# Substitutions in an antibody Fv against a DUF982 protein

The target was a DUF982 domain-containing protein from Phyllobacterium.

Target sequence: MDDVPFQSLVLRPARRGKPRHVSSVGQALAFLKNDWTHKQGPACLRAKLTCTGALEGHFSPVEARAAFLDALLDAGIRVEEGNTTFMETLTNTLRAVRE

Starting Fv, with heavy (HC) and light (LC) chains each numbered sequentially: VH: EVQLVESGGGLIQPGGSLRLSCVVSGFTSDNFLDSWIRQAPGKGLEWVSVIISSRLIAYADSVKGRFTISRDSSQNTLYLQMNSLRAEDTAVYYCARVDDYGHAWGQGTLVTVSS VL: DIQMTQSPSPLSASVGDRVTITCQASQDIFKDLNWYQQKPGKAPKLLIHDATSLQAGVPSRFSGSGSGTDFTFTISSLQPEDIATYYCQQLSGIPFTFGGGTKVEIK

Here is the predicted structure of the unmutated complex.
């Protein structure tokens, strides 16, 4: 499956630690599968299914990002929208259109 | 705890249509997703459809284009519209909900497609 | 489509036996696998989610293990009420396929 970029999310730890950046559907899915330490509730399940479906071409990456964000907020994980440089934004937009 | 009750099954000829309903009652959360699963007599379980949200719906290939999953505005009734029914659609149809309190299935409703 | 192969089917065992059911996926599904119990004439019931996590209210004699492609469901000491058909289901890729089922019977 080819990864699909989206506008970055910055995950902030509850205590001291470095923020984690997630900027693609593949990174979001990897976080949900490998790094998820919270309850495996329906919001987490929706995010996993939506990200999987987006990588398989069933759903849009915008929907996958929204489902991932909903899971983070449901789990009480602090999230900030990341800033994307002009060149990163242009590159991501061109890749999404061509793919 | 949530309870699900399916209805709308019955005997129908090939090419016909049926609409199944699944009424959700009891305590449920705002976080949920719903599915239809079927089981042909004497056979195993087969996934049919999932509704993650009004925009995020998927179907098994065997039913795509013929079946439509939906919910009413209250989100407490799940539907499966079944068109162009075939003999191989004969099964007990179960609805299921995953919410913050658990994973629940209905008792099933039998659909028989026979001439 | 991800193929799910369950074995054995059927399975006969005595009360008190350790029962082991396996499920093999045709590709890596990580831990995205559920186990269900279906008693005759009843709807399926979720026992284990995410390969290893026991659903609330499910007796501790039930367990699951594995990741990737090979998964195991175990009943540590078979009880008469455990007579049922057991199914795995993968939730890693659409369509969310089930295994063929394992009917557990008492000798």
């Amino acid at each position: 499956m080819d990864d699909v970029p989206f506008q970055s999310l910055v995950l902030r730890p509850a205590r001291r630690g470095k923020p984690r950046h997630v900027s693609s559907v593949g990174q979001a899915l990897a976080f949900l599968k490998n790094d998820w330490t919270h309850k495996q509730g329906p919001a987490c399940l929706r995010a996993k299914l939506t990200c999987t479906g987006a990588l398989e071409g069933h759903f849009s990456p915008v929907e996958a990002r929204a489902a991932f964000l909903d899971a983070l907020l449901d789990a009480g994980i602090r999230v900030e929208e990341g800033n994307t440089t002009f060149m990163e934004t242009l590159t991501n937009t061109l890749r999404a259109v061509r793919e | 705890e949530v309870q699900l009750v399916e209805s709308g099954g019955g005997l129908i000829q090939p090419g016909g249509s049926l609409r199944l309903s699944c009424v959700v009652s009891g305590f449920t959360s705002d976080n949920f997703l719903d599915s239809w699963i079927r089981q042909a007599p004497g056979k195993g379980l087969e996934w049919v459809s999932v509704i993650i949200s009004s925009r995020l719906i998927a179907y098994a290939d065997s039913v795509k284009g013929r079946f439509t999953i939906s919910r009413d505005s209250s989100q407490n009734t799940l539907y499966l519209q079944m068109n162009s029914l075939r003999a191989e659609d004969t099964a007990v149809y179960y609805c299921a909900r995953v919410d913050d309190y658990g994973h629940a299935w209905g008792q099933g409703t039998l659909v028989t497609v026979s001439s | 489509d991800i193929q799910m192969t369950q074995s054995p089917s059927p399975l006969s065992a005595s009360v008190g036996d350790r029962v082991t059911i396996t499920c093999q996926a045709s590709q890596d599904i990580f831990k995205d696998l559920n186990w269900y119990q279906q008693k005759p004439g009843k709807a399926p019931k979720l026992l284990i989610h995410d390969a290893t996590s026991l659903q609330a209210g499910v007796p501790s004699r039930f367990s699951g293990s594995g990741s990737g492609t090979d998964f195991t469901f175990t009943i540590s000491s078979l009880q008469p009420e455990d007579i049922a058909t057991y199914y795995c289901q993968q939730l890693s890729g659409i369509p969310f396929t089930f295994g063929g089922g394992t009917k557990v019977e008492i000798k």

All structures and binding outcomes below were computed, and none was measured.

## Round 1

HC N31Y and LC F30Y were made together. HC Asn31 had rested against target Pro42 and hydrogen-bonded to Arg46 and Asp74, while LC Phe30 lay on target Lys33. The variant's predicted interaction lost much strength against the starting design, which remained the template. No reliable pose emerged. A bulky tyrosine may have been unable to reproduce asparagine's short-reach hydrogen bonds, though either substitution could have been responsible.

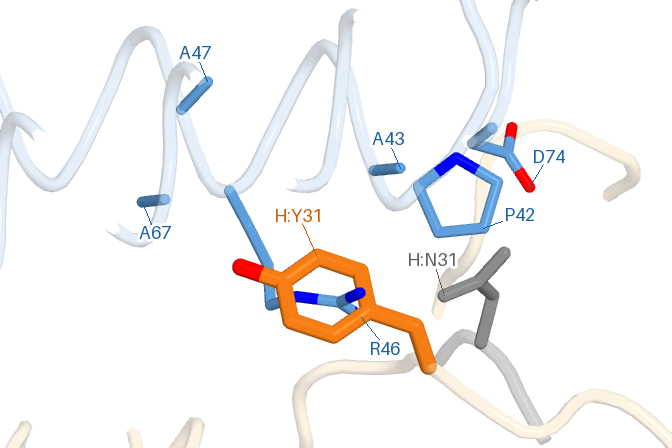
HC N31Y overlaid on the template's pose, with the old side chain gray, the new one orange, and target residues including Pro42, Arg46 and Asp74 blue. In every panel, a dashed line is a polar contact in that particular model; the discussion ignores those that don't recur across predictions.

## Round 2

LC F30R replaced the ring on target Lys33, and LC G93P replaced a glycine that grazed target Thr52 and Glu56. With these substitutions, the complex was predicted to form far less readily. Its geometry was uncertain. Arginine might have repelled the lysine, or proline might have strained the CDR-L3 backbone.

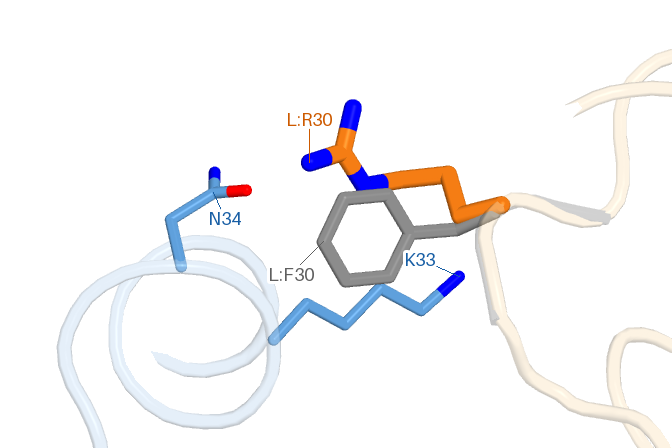
LC F30R overlaid on the template's pose, near target Lys33 and Asn34.

## Round 3

LC I94V shortened a CDR-L3 isoleucine that touched target His58 and Phe59 and made a backbone hydrogen bond to Glu56. Upon this substitution, the modelled complex formed far less readily. The binder could not be placed with confidence. Valine lacks just one carbon, so the result suggested that this site needed a closely fitting side chain.

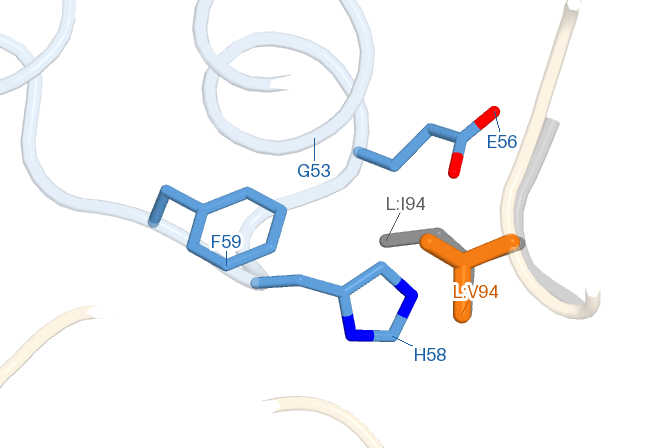
LC I94V with target Glu56, His58 and Phe59.

## Round 4

LC F30L was paired with LC I94V, altering the ring on target Lys33 and the isoleucine on target His58 and Phe59. Following these substitutions, the binder was expected to bind much more weakly. New contacts could not be assigned. Valine alone had caused a large loss, so it probably sufficed here too.

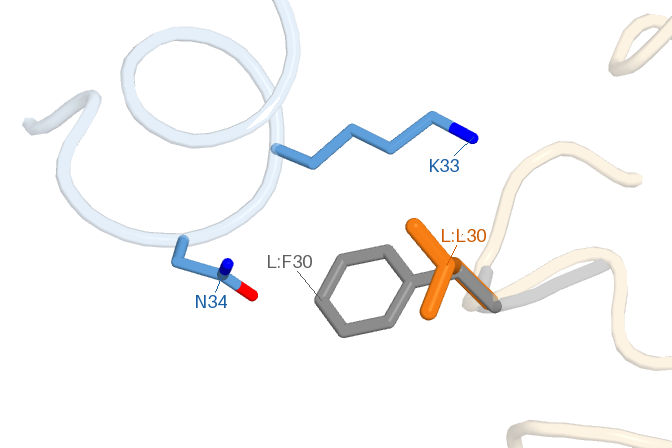
LC F30L overlaid on the template's pose, beside target Lys33 and Asn34.

## Round 5

HC L56I changed a CDR-H2 leucine lying against target Thr50, Phe59 and Glu63, and LC F30L changed the ring on target Lys33. With both introduced, binding was predicted to weaken.

HC Ile56 reached target Leu49 but left Glu63, LC Leu30 touched target Lys33 and Asn34, and HC Ile52 also met target Leu49. However, HC Phe32 lost its backbone hydrogen bond to target Arg46, LC Asp32 its salt bridge to target Lys33, and LC Ile94 its contact with target Phe59. The new packing apparently did not repay these losses.

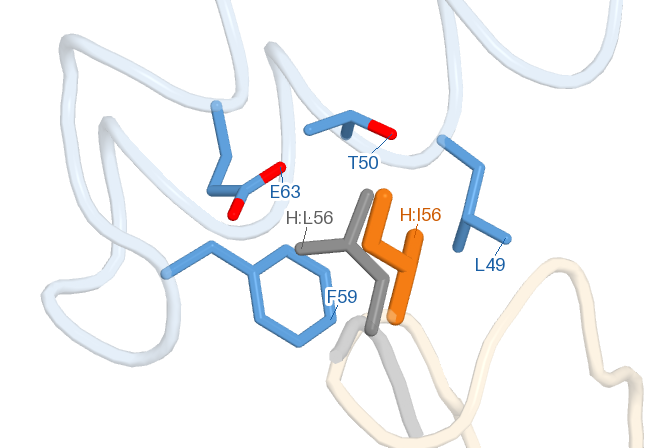
HC L56I with target Leu49, Thr50, Phe59 and Glu63.

## Round 6

HC R55Y replaced a CDR-H2 arginine that only brushed target Glu63. The binder carrying it fell far short of the template in predicted binding. There was no dependable pose, and so slight a contact hardly explained the loss, although longer-range attraction to the glutamate may have mattered.

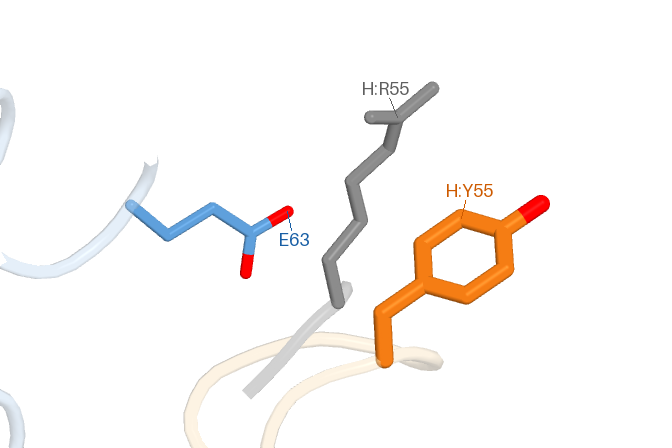
HC R55Y beside target Glu63.

## Round 7

HC R55T removed the arginine near target Glu63. HC D100I replaced a CDR-H3 aspartate that touched target Pro42, made a backbone hydrogen bond to Lys39 and sat near the like-charged Asp74. The variant's computed interaction was far weaker than the template's, and its contacts were unresolved. Any relief of charge repulsion was seemingly outweighed, perhaps by losing the arginine again.

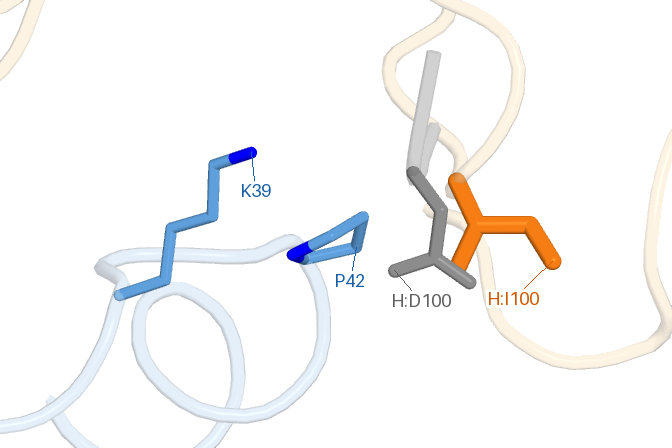
HC D100I with target Lys39 and Pro42.

## Round 8

HC D30N neutralized a CDR-H1 residue with no consistent target contact. LC S92A removed the hydroxyl from a serine that skimmed target Lys33, Thr52 and Glu56. With this pair, the complex was expected to form more readily, and the variant became the template.

HC Asn30 still made no lasting contact, and LC Ala92 only grazed target Thr52 and Glu56. Elsewhere, HC Ile52 gained a backbone hydrogen bond to target Arg46 and packing against Leu49. The benefit therefore looked indirect, and could not be assigned to either substitution.

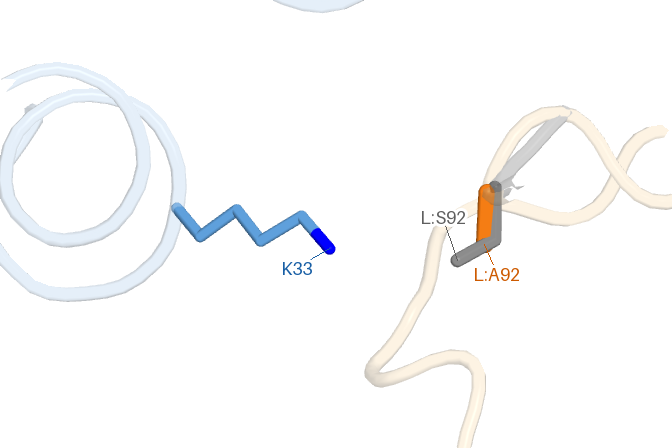
LC S92A near target Lys33.

## Round 9

HC I57M and LC A92K altered peripheral residues, the first just reaching target Phe59 and the second target Thr52 and Glu56. Upon these substitutions, the modelled complex formed much less readily, with no trustworthy arrangement. Lysine may have crowded the interface or repelled target Lys33, and methionine may have unsettled CDR-H2.

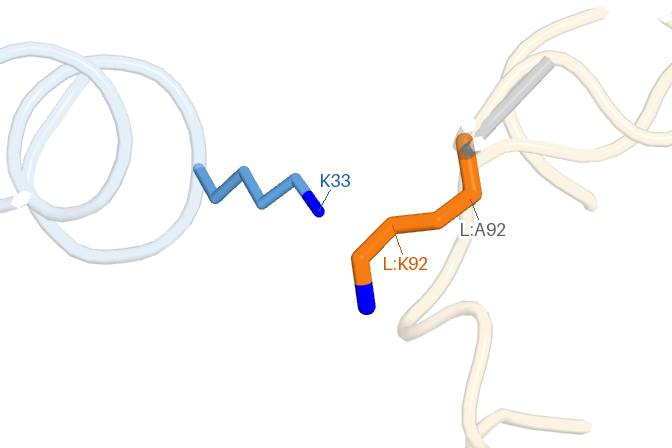
LC A92K overlaid on the template's pose, near target Lys33.

## Round 10

HC D99G replaced an aspartate in marginal contact with target Pro42. LC I94L reshaped the residue that lay on target His58 and bonded through its backbone to Glu56. Following these substitutions, the binder was predicted to bind far more weakly. Its placement was uncertain. Glycine could have loosened CDR-H3, or leucine's different branching could have spoiled the fit at LC position 94.

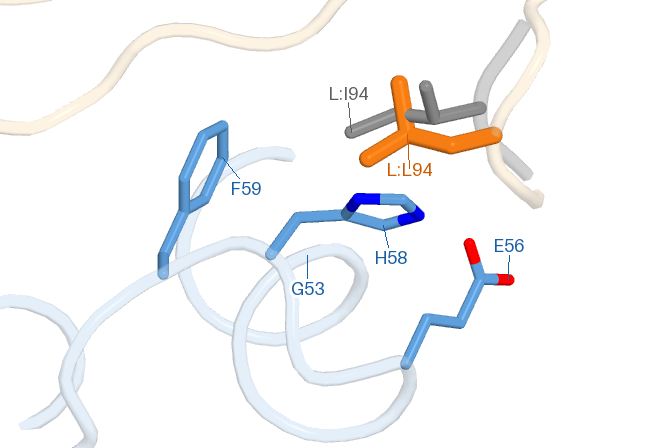
LC I94L with target Glu56, His58 and Phe59.

## Round 11

HC D100E lengthened the aspartate on target Pro42. LC D50L replaced a CDR-L2 aspartate that touched target Gln40 and formed a salt bridge with Lys48. With both introduced, computed binding weakened sharply, and no firm pose was found. Leucine cannot pair with lysine's charge, a plausible cost, although its effect was not isolated.

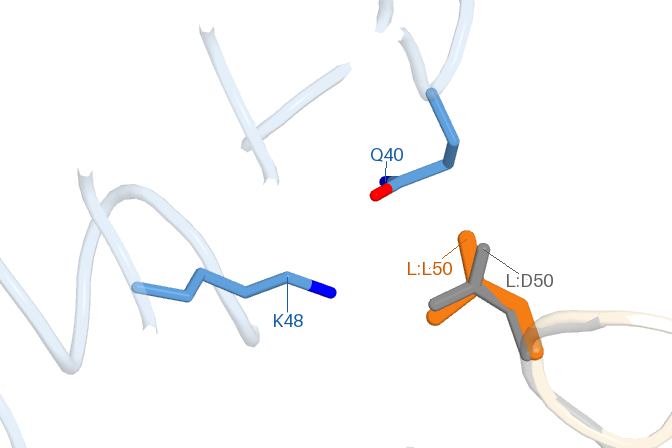
LC D50L overlaid on the template's pose, with target Gln40 and Lys48.

## Round 12

HC F32M changed the residue whose backbone bonded to target Arg46, and HC L56R changed the leucine on target Thr50, Phe59 and Glu63. The binder carrying both greatly underperformed the template in predicted binding. Its interface could not be defined. Arginine may have been too long and polar beside target Phe59, or CDR-H1 may have needed its phenylalanine for support.

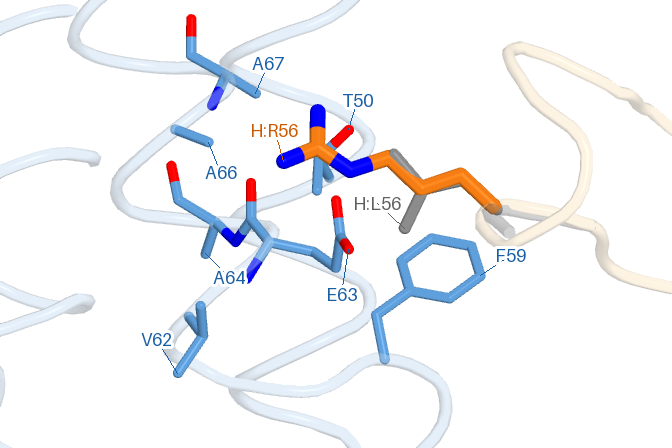
HC L56R overlaid on the template's pose, near target Thr50, Phe59 and Glu63.

## Round 13

LC I94R replaced the isoleucine that contacted target His58 and, through its backbone, Glu56. The variant's predicted interaction lost a great deal of strength against the template. No convincing pose remained. Despite the nearby glutamate, a long, charged side chain seemed a poor replacement for isoleucine's particular nonpolar shape.

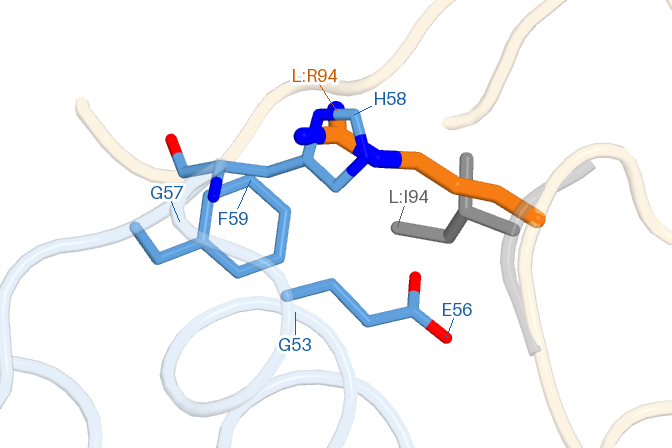
LC I94R overlaid on the template's pose, near target Glu56, His58 and Phe59.

## Round 14

HC I52L and HC S53T changed neighbors in CDR-H2. HC Ile52 had leaned on target Arg46 and Leu49, with a backbone hydrogen bond to Arg46, while HC Ser53 scarcely reached target Glu99. With these substitutions, the complex was predicted to form more readily, and the variant became the template.

HC Leu52 kept the isoleucine's contacts and added target Thr50 and Phe59, and HC Thr53 brushed target Arg46. HC Asp100 regained its backbone bond to target Lys39, though HC Arg55 lost a salt bridge to target Glu63 and HC Leu56 left target Thr50. Leucine's broader coverage of the target was a likely benefit, but threonine's share was unknown.

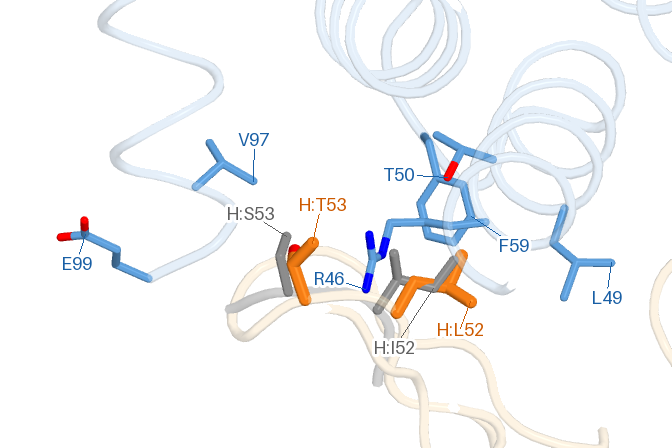
HC I52L and HC S53T with target Arg46, Leu49, Thr50, Phe59 and Glu99.

## Round 15

HC L56V shortened the leucine that now touched target Phe59 and Glu63. Upon this substitution, the modelled complex formed more readily, and valine was carried into the template.

HC Val56 kept both contacts. HC Arg55 settled against target Glu63 and restored its salt bridge, and HC Ala58 met target Phe59. The smaller side chain may have let CDR-H2 sit closer. This apparently outweighed losing the HC Asp100 backbone bond to target Lys39 and the LC Asp32 salt bridge to target Lys48.

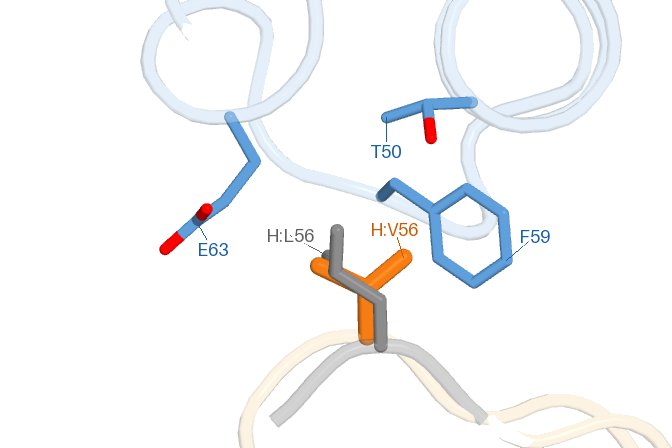
HC L56V with target Thr50, Phe59 and Glu63.

## Round 16

HC L33E replaced a CDR-H1 leucine nestled against target Leu45 and Arg46, and LC F30N replaced the ring on target Lys33. Following these substitutions, the binder was expected to bind far more weakly. No reliable contacts could be read. Both exchanged nonpolar surface for polar groups, and burying a charge against target Leu45 may have been costly.

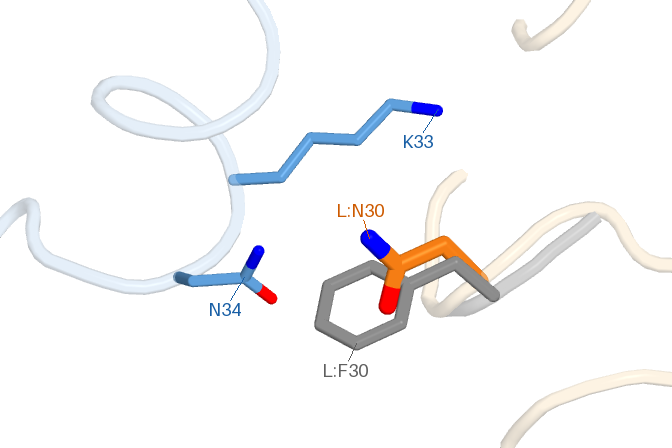
LC F30N overlaid on the template's pose, beside target Lys33 and Asn34.

## Round 17

HC N31M changed the asparagine that touched target Pro42 and hydrogen-bonded to Arg46. HC L52N changed the leucine spanning target Arg46, Leu49, Thr50 and Phe59. With both introduced, predicted binding weakened greatly, and the pose was unresolved. Methionine probably could not replace the amide's hydrogen bond, nor asparagine the leucine's hydrophobic packing.

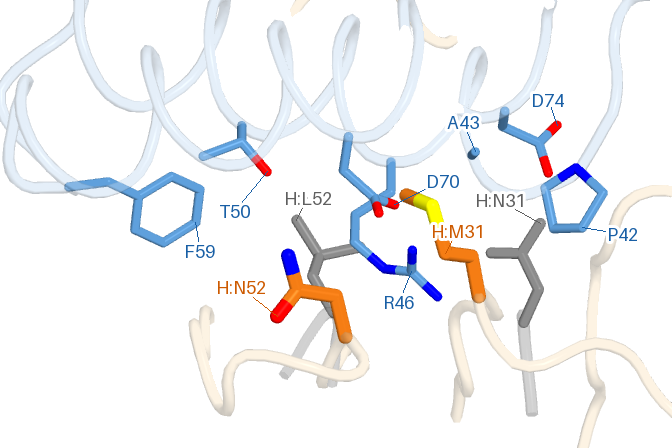
HC N31M and HC L52N overlaid on the template's pose, near target Pro42, Arg46, Thr50 and Phe59.

## Round 18

HC L33W enlarged the leucine on target Leu45 and Arg46, and HC V98L enlarged a CDR-H3 valine on target Pro42 and Leu45. The binder carrying both roughly matched the template in predicted binding, and neither substitution was kept.

HC Trp33 lay against target Pro42 and Leu45 and hydrogen-bonded to the Pro42 backbone, while HC Leu98 retained only target Pro42. HC Val56 reached target Thr50, and LC Asp32 gained a hydrogen bond to target Gln40 and a salt bridge to Lys48. Meanwhile, HC Leu52 left target Thr50 and Phe59, and LC Phe30 left target Lys33. Gains and losses appeared to cancel.

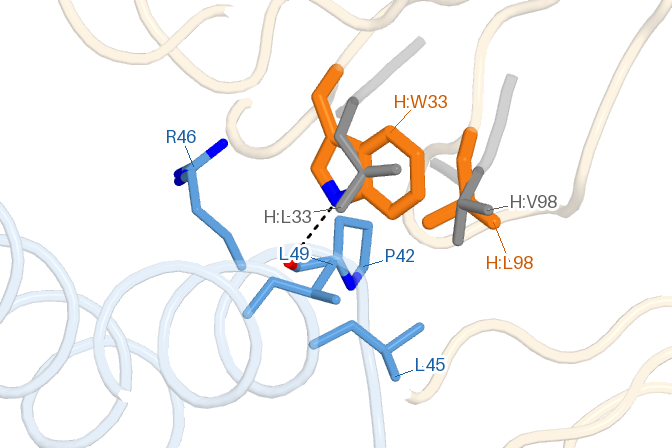
HC L33W and HC V98L with target Pro42, Leu45, Arg46 and Leu49.

## Final design

The best design came from round 15 and carried HC D30N, I52L, S53T and L56V with LC S92A. Its predicted binding was far better than the starting design's, and its interface was modelled with confidence.

Final sequence: VH: EVQLVESGGGLIQPGGSLRLSCVVSGFTSNNFLDSWIRQAPGKGLEWVSVILTSRVIAYADSVKGRFTISRDSSQNTLYLQMNSLRAEDTAVYYCARVDDYGHAWGQGTLVTVSS VL: DIQMTQSPSPLSASVGDRVTITCQASQDIFKDLNWYQQKPGKAPKLLIHDATSLQAGVPSRFSGSGSGTDFTFTISSLQPEDIATYYCQQLAGIPFTFGGGTKVEIK

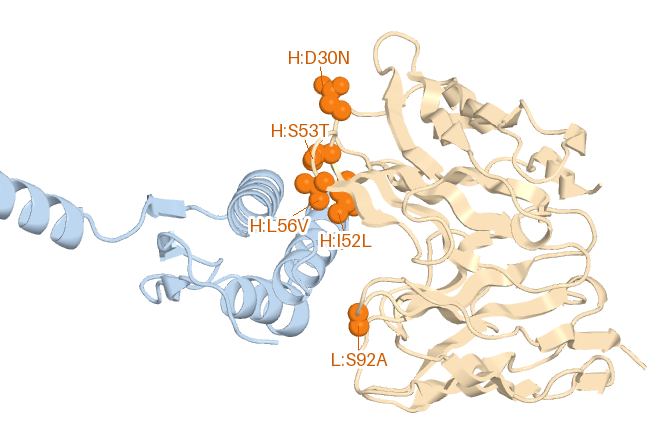
The final complex, with the target pale blue, the binder pale orange and side chains that differ from the start as orange spheres.

## What the target wanted from a binder

The predictions favored closely fitted nonpolar side chains along the target's Pro42 to Thr50 helical stretch and on its loop residues His58 and Phe59. HC Leu33 and Val98 covered target Leu45, HC Leu52 and LC Phe96 covered target Leu49, and HC Leu52, Val56 and Ala58 joined LC Ile94 around target Phe59. Valine was preferred to leucine at HC position 56 once HC Leu52 and Thr53 were present. Isoleucine was preferred at LC position 94, where even valine was costly.

Around this core, the favored designs kept polar partners: the HC Asn31 amide and the backbones of HC positions 32 and 52 for target Arg46, positive HC Arg55 for target Glu63, and negative LC Asp32 and Asp50 for target Lys33 and Lys48.

The clearest predicted changes to avoid were valine or arginine at LC position 94 and tyrosine at HC position 55, each tested alone. Paired substitutions also argued, less decisively, against putting charged or polar groups into the nonpolar core and against replacing HC Asn31, LC Phe30 or LC Asp50.